Client: The target is 16S rRNA (guanine(966)-N(2))-methyltransferase RsmD, from the Bacteroidota/Chlorobiota group: MRIISGYLGSRKLFVPANTLKVRPTSDRIRESMFNIIENLIVIENAYVLDIFCGTGALGIEAISRGAEFVFFVDKHSGTVQRNIETLGIGNKSEIINADYRHFLNSEDFKELNVSIVFADPPYEFDKYEELISAISQKKTLFVLEHEKEISHLKDMQIRHRKSGRTFTTIYDFRK

The starting nanobody, numbered sequentially, is: EVQLVESGGGVVQPGGSLRLSCVASRITKRLVVMAWYRQTPGNQRDWLATIFLSFPPTYADSVKGRFTVSRDNAKNTVYLQMNSLRPEDTALYYCRDLVRGYWGQGTLVTVSS

Predicted complex (target, then binder):
Amino acid sequence: MRIISGYLGSRKLFVPANTLKVRPTSDRIRESMFNIIENLIVIENAYVLDIFCGTGALGIEAISRGAEFVFFVDKHSGTVQRNIETLGIGNKSEIINADYRHFLNSEDFKELNVSIVFADPPYEFDKYEELISAISQKKTLFVLEHEKEISHLKDMQIRHRKSGRTFTTIYDFRK
Amino acid sequence: EVQLVESGGGVVQPGGSLRLSCVASRITKRLVVMAWYRQTPGNQRDWLATIFLSFPPTYADSVKGRFTVSRDNAKNTVYLQMNSLRPEDTALYYCRDLVRGYWGQGTLVTVSS
Repeated sequence: MRIISGYLGSRKLFVPANTLKVRPTSDRIRESMFNIIENLIVIENAYVLDIFCGTGALGIEAISRGAEFVFFVDKHSGTVQRNIETLGIGNKSEIINADYRHFLNSEDFKELNVSIVFADPPYEFDKYEELISAISQKKTLFVLEHEKEISHLKDMQIRHRKSGRTFTTIYDFRK
Repeated sequence: EVQLVESGGGVVQPGGSLRLSCVASRITKRLVVMAWYRQTPGNQRDWLATIFLSFPPTYADSVKGRFTVSRDNAKNTVYLQMNSLRPEDTALYYCRDLVRGYWGQGTLVTVSS
């Protein structure tokens, strides 16, 4: 797994062996996703939220492409912490070690001002309507990776793409 | 316009302590997610600590155990308590509003033997 573009381009991300396979298509999905995002919003100087951040691949890609700051949220934050330290991007990063529900119900989230939100929940995740509804309260571009069909707030979806078993859906909540 | 004002910097001997303050002027909204940074000449601003409303504060390894961040919501103020100061802690110290994207002007801390 590697950073695709920007000033960190081609740098490798640490991936725990016991949790992931090599995923060349994951790099292609991130590349395609960011091409679309850059046509929709300026990443330069943006504030970003990466929920279910895992390795931090999405938020770190945003930093590499000029994002000003990323909040990384995950229940298991050790991997993203290592990647941020190795890449020397602690000045542009904050890690929130929390369950997504606890975070989304917090006063900190209610007050956040971010223009881009990523979510890449685990395969077994099934609370998509709750997640989408919580993020819809923000005036943000919401980029969601999922494996199940989703019809919630379909009129706000501006992009919906399938790659293998994965869907990438972009909601435009900026209105 | 929101202004963050740091204060409490000064000259202190090694092993000493200082308490820095950061207050938002001319805003009615509370401080939410705030962070402290420091900068030496010719270098980037280094992150030190972050304070939230709902989560435990976080610290850089270089200051963990020596520095403590706290808040007084009634005064809309965030503090950095710095103990066991060393000459390498000499720097310009900034607070940062991570919600609104604002920086303070900085307050100088000099630790001299």

Consultant: All structures and outcomes here are computed predictions, judged at the binding interface, rather than measurements.

Client: What does F52Y do in CDR2?

Consultant: The variant scores far below the starting design, our template. The binder's Phe52 lies against the target's Glu94, Ile96 and Asp108, while tyrosine yields no reliable pose. The site may lack room for the added hydroxyl.

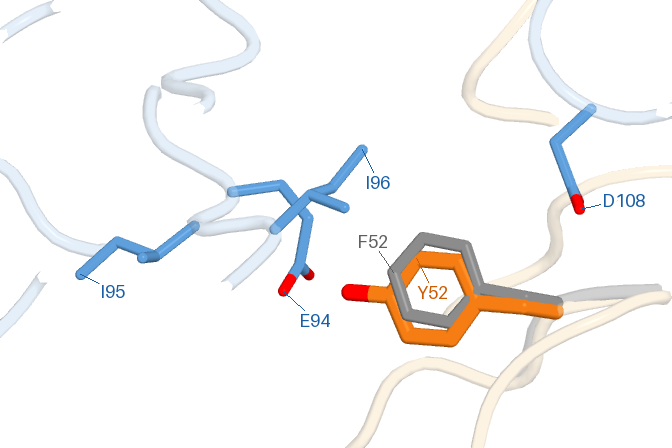
F52Y overlaid on the earlier pose near target Glu94, Ile96 and Asp108, with the old side chain gray, the new orange and target residues blue. Dashes in these pictures mark polar contacts in a single prediction; some don't hold up in repeat predictions, and the text doesn't count them.

Client: And L98Q, in CDR3?

Consultant: Predicted affinity is much lower. The binder's Leu98 rests on the target's Phe69 and Phe71, and with glutamine the complex becomes uncertain. A polar amide probably suits those greasy rings poorly.

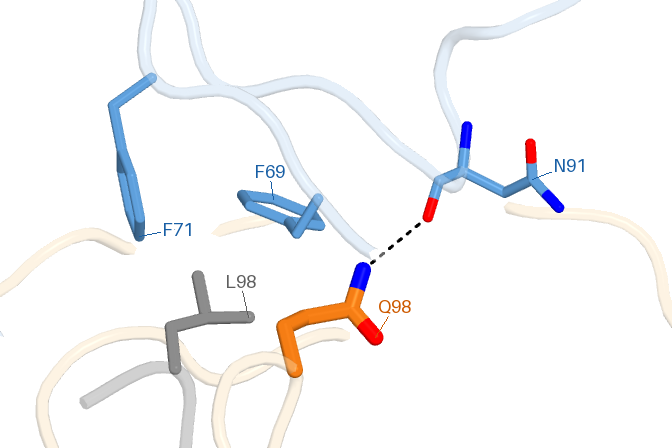
L98Q with target Phe69, Phe71 and Asn91.

Client: What about T58V, in CDR2?

Consultant: It comes out far behind in the prediction. The binder's Thr58 hydrogen-bonds to the target's Glu94. Valine has a similar shape but no hydroxyl, and gives no dependable pose, suggesting that this bond matters.

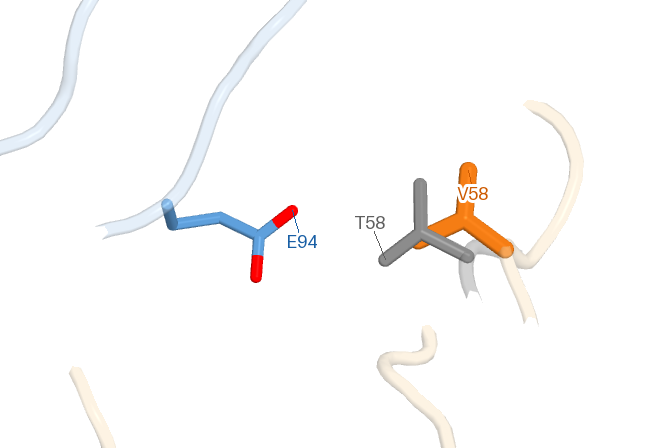
T58V beside target Glu94.

Client: How does S54R fare in the same loop?

Consultant: It scores far below the template. The binder's Ser54 hydrogen-bonds to the target's Asp108 through both backbone and side chain. Arginine leaves the binding position unresolved; despite its complementary charge, it may be too long to preserve that close pairing.

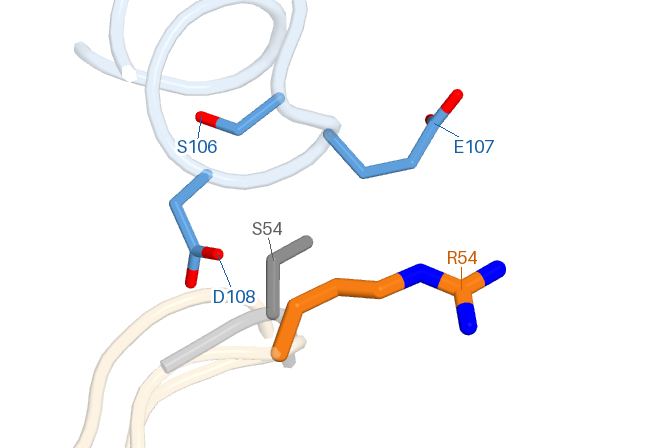
S54R overlaid on the earlier pose near target Ser106, Glu107 and Asp108.

Client: What happens with V32I in CDR1?

Consultant: Predicted affinity is far lower. The binder's Val32 leans against the target's Glu111, whereas isoleucine produces no trustworthy pose. One extra carbon may crowd the site, though the contacts don't establish that.

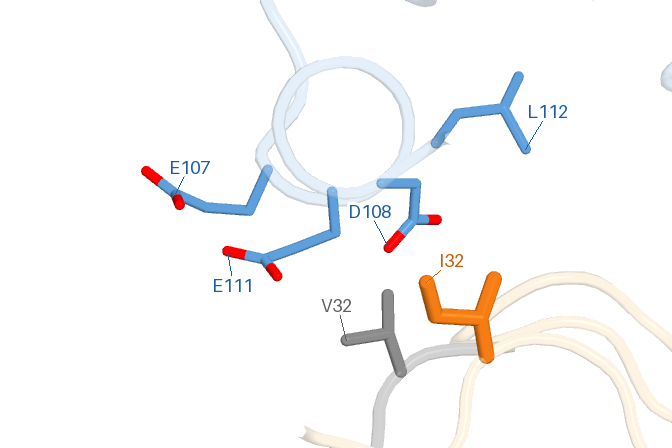
V32I with target Asp108, Glu111 and Leu112.

Client: And G101S, in CDR3?

Consultant: This falls far behind in the prediction. The binder's Gly101 only grazes the target's Tyr47, and serine finds no consistent partner. The binder shifts, losing its Val33 contact with target Asp108 and its Arg96 hydrogen bond to Tyr47, although its Asp61 also escapes the like-charged target Glu85. Why serine moves it is unclear.

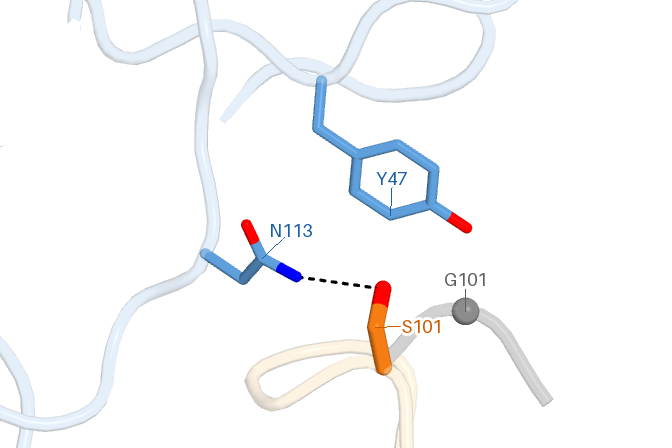
G101S near target Tyr47 and Asn113.

Client: What does L98I do?

Consultant: It scores below the template. Like leucine, isoleucine touches the target's Phe69 and Phe71, and its backbone adds a hydrogen bond to Tyr47. But the binder loses hydrogen bonds from Tyr37 to the target's Asn91 backbone and from Arg96 to Tyr47. The different branching may unsettle those neighbors.

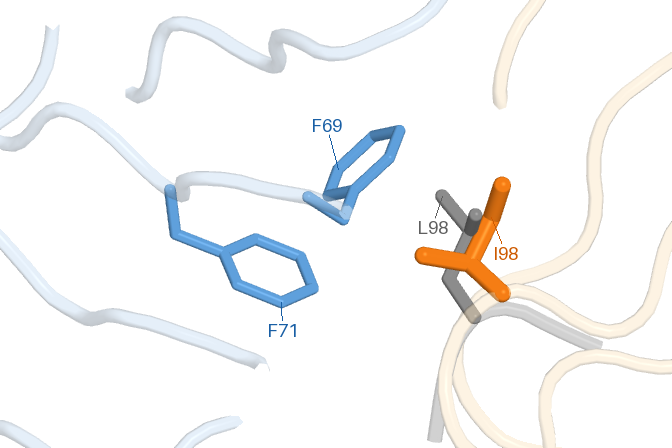
L98I against target Phe69 and Phe71.

Client: How about V99A, next door?

Consultant: Predicted affinity is higher, so this becomes the template. The binder's Val99 merely brushes the target's Glu111, Leu112 and Asn113. Alanine nestles against Leu112 and makes a backbone-to-backbone hydrogen bond with Asn113, suggesting that a smaller side chain lets the loop approach.

Elsewhere, the binder's Arg100 gains a salt bridge to target Glu111, and its Arg30 and Val32 settle against target Glu107 and Asp108, respectively. Its Arg96 gives up a hydrogen bond to the target's Asn91 backbone.

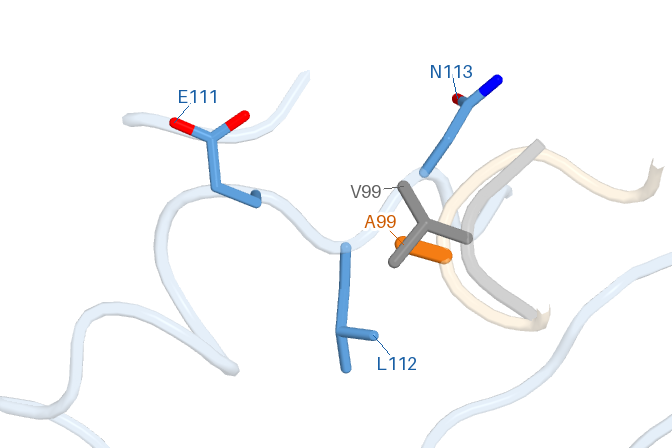
V99A with target Glu111, Leu112 and Asn113.

Client: And L98F on that template?

Consultant: The variant scores far below it. Phenylalanine keeps leucine's contacts with the target's Phe69 and Phe71, and binder Val33 now reaches Phe71 too. However, binder Ala99 loses both its target contacts, and binder Arg30 no longer nestles against target Glu107. The bulkier ring probably displaces the loop.

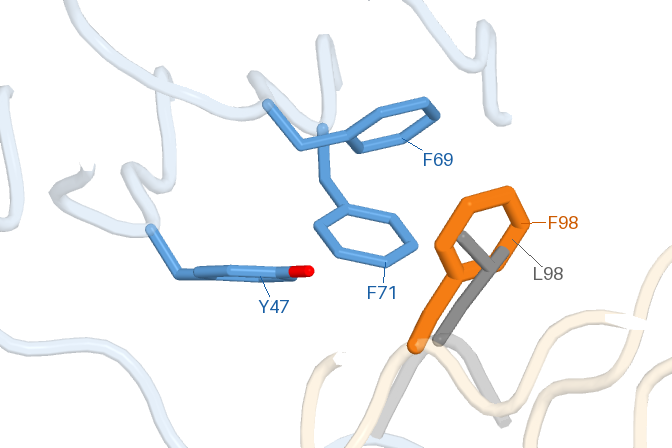
L98F with target Tyr47, Phe69 and Phe71.

Client: What comes of L53I in CDR2?

Consultant: It comes out ahead in the prediction and joins V99A in the template. The binder's Leu53 offers a backbone hydrogen bond to the target's Asp108. Isoleucine keeps that and also rests against Glu107, perhaps because branching near the backbone fits better here. The binder's Asp46 gains a hydrogen bond to target Asn91, while its Arg30 loses close packing with Glu107.

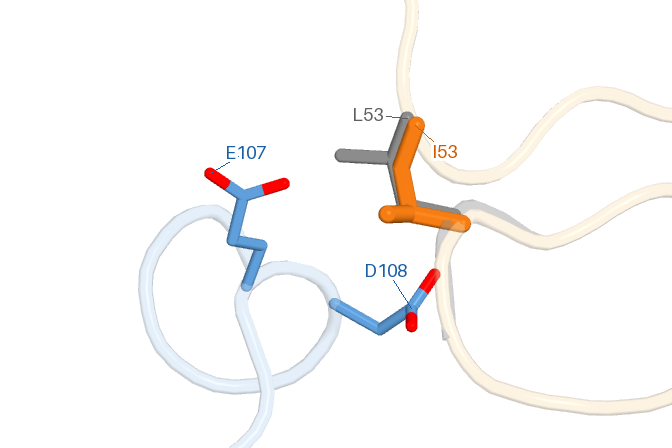
L53I beside target Glu107 and Asp108.

Client: What about F55S, also in CDR2?

Consultant: Predicted affinity is much lower. The binder's Phe55 sits among the target's Ile96, Ala98, His102, Phe103, Ser106 and Asp108. Serine gives no convincing pose, presumably because a small polar group cannot fill that partly hydrophobic pocket.

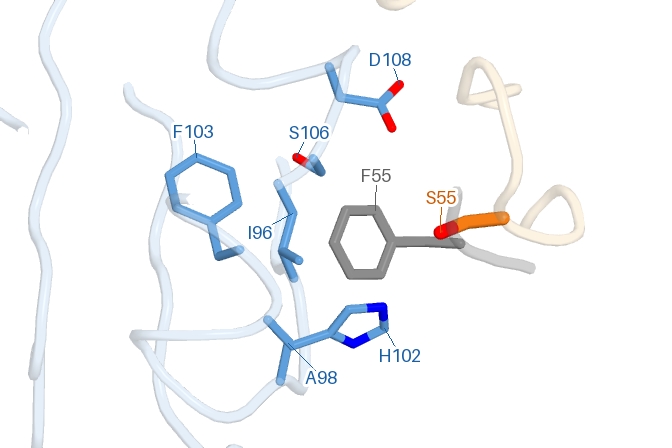
F55S overlaid on the earlier pose among target Ile96, Ala98, His102, Phe103, Ser106 and Asp108.

Client: How does A99K compare?

Consultant: It scores below the template. Lysine touches the target's Glu111 and Asn113 and forms a salt bridge with Glu111, but forfeits alanine's Leu112 contact and backbone bond. Binder Val33 and Ile53 find new contacts, yet Val32 and Val33 leave target Asp108, and binder Asp46 releases target Asn91. The charge pair apparently cannot repay the lost close fit.

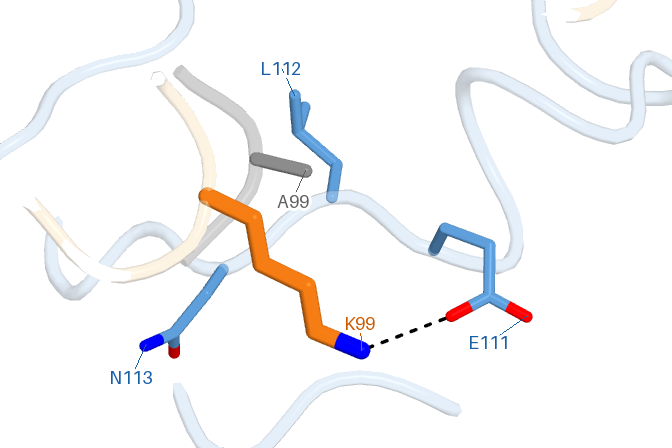
A99K with target Glu111, Leu112 and Asn113.

Client: And G101K?

Consultant: The prediction is about level, so the template keeps glycine. Where the binder's Gly101 hardly meets the target, lysine lies along target Tyr47 and Asn113 and hydrogen-bonds to the latter's backbone. Those contacts bring no clear benefit, but given serine's result on the earlier template, they may offset a cost of losing glycine.

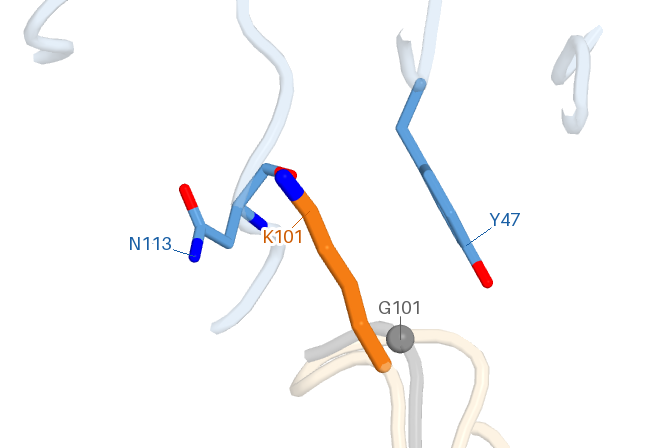
G101K with target Tyr47 and Asn113.

Client: What does I53T do?

Consultant: Predicted affinity is essentially unchanged, and binder Ile53 stays. Threonine keeps the backbone bond to the target's Asp108 and trades the Glu107 contact for a side-chain hydrogen bond to Asp108. The exchange seems even. Both residues branch near the backbone, which may be their advantage over leucine.

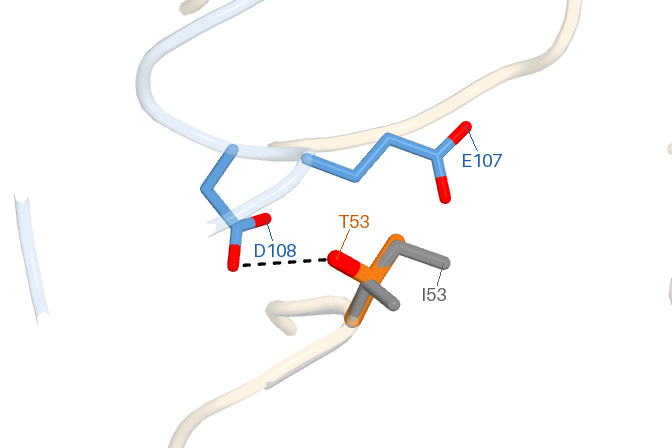
I53T beside target Glu107 and Asp108.

Client: What about A99L?

Consultant: It lands far behind in the prediction. Leucine reaches the target's Phe71, Glu111 and Leu112 but loses alanine's backbone bond with Asn113. The binder's Ile53 and Arg96 gain contacts, while its Val32, Val33 and Asp46 lose the same ones as with lysine. Bulk again seems to hold the loop away, here without a compensating salt bridge.

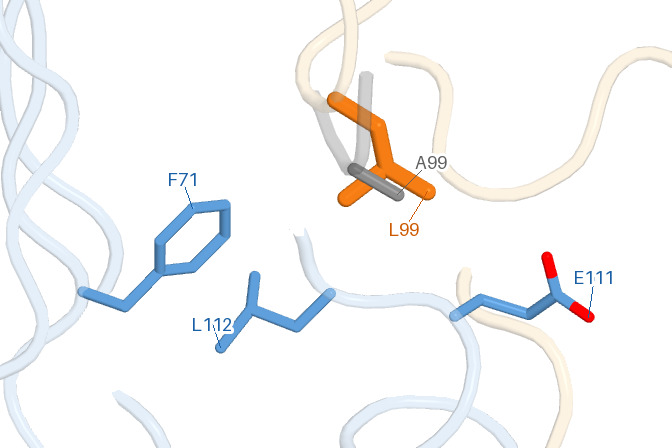
A99L with target Phe71, Glu111 and Leu112.

Client: And V32N?

Consultant: It scores below the template. The binder's Val32 touches both Asp108 and Glu111 on the target, while asparagine keeps only Glu111. Together with isoleucine's result, this suggests that valine's compact shape suits the site despite its acidic surroundings.

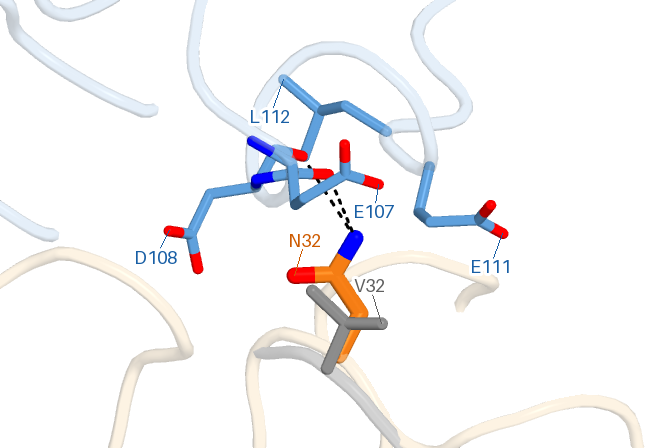
V32N with target Asp108 and Glu111.

Client: Which design is best overall?

Consultant: L53I+V99A, which scores far above the start and has a confidently predicted interface. Its sequence is: EVQLVESGGGVVQPGGSLRLSCVASRITKRLVVMAWYRQTPGNQRDWLATIFISFPPTYADSVKGRFTVSRDNAKNTVYLQMNSLRPEDTALYYCRDLARGYWGQGTLVTVSS

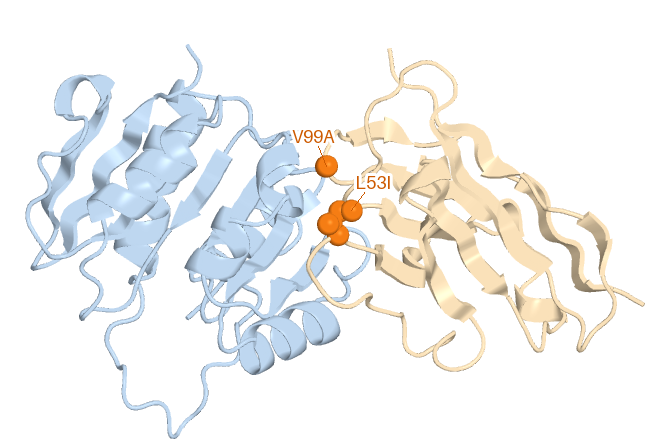
The final complex, with the target pale blue, the binder pale orange and the side chains changed from the start as orange spheres.

Client: What does this target want from a binder?

Consultant: In the binder's CDR2, the predictions favor phenylalanine at 52 and 55, against the target's Ile96 and its neighbors. They favor small hydroxyl side chains for the target's carboxylates, with Ser54 meeting Asp108 and Thr58 meeting Glu94, and isoleucine or threonine at 53.

In CDR3, they favor Leu98 on the target's Phe69 and Phe71, and a small Ala99 that lets the backbone reach target Asn113. CDR1 does best with valine at 32. The modelled interface also includes salt bridges from binder Arg96 and Arg100 to target Glu68 and Glu111, and framework hydrogen bonds to target Asn91, though no variant changes those binder residues.

The predictions discourage larger side chains at binder positions 32, 52, 54, 98 and 99, polar replacements at 32, 55 and 98, removing the hydroxyl at 58, and serine at 101. An added contact tends not to help when it costs the close fit around it.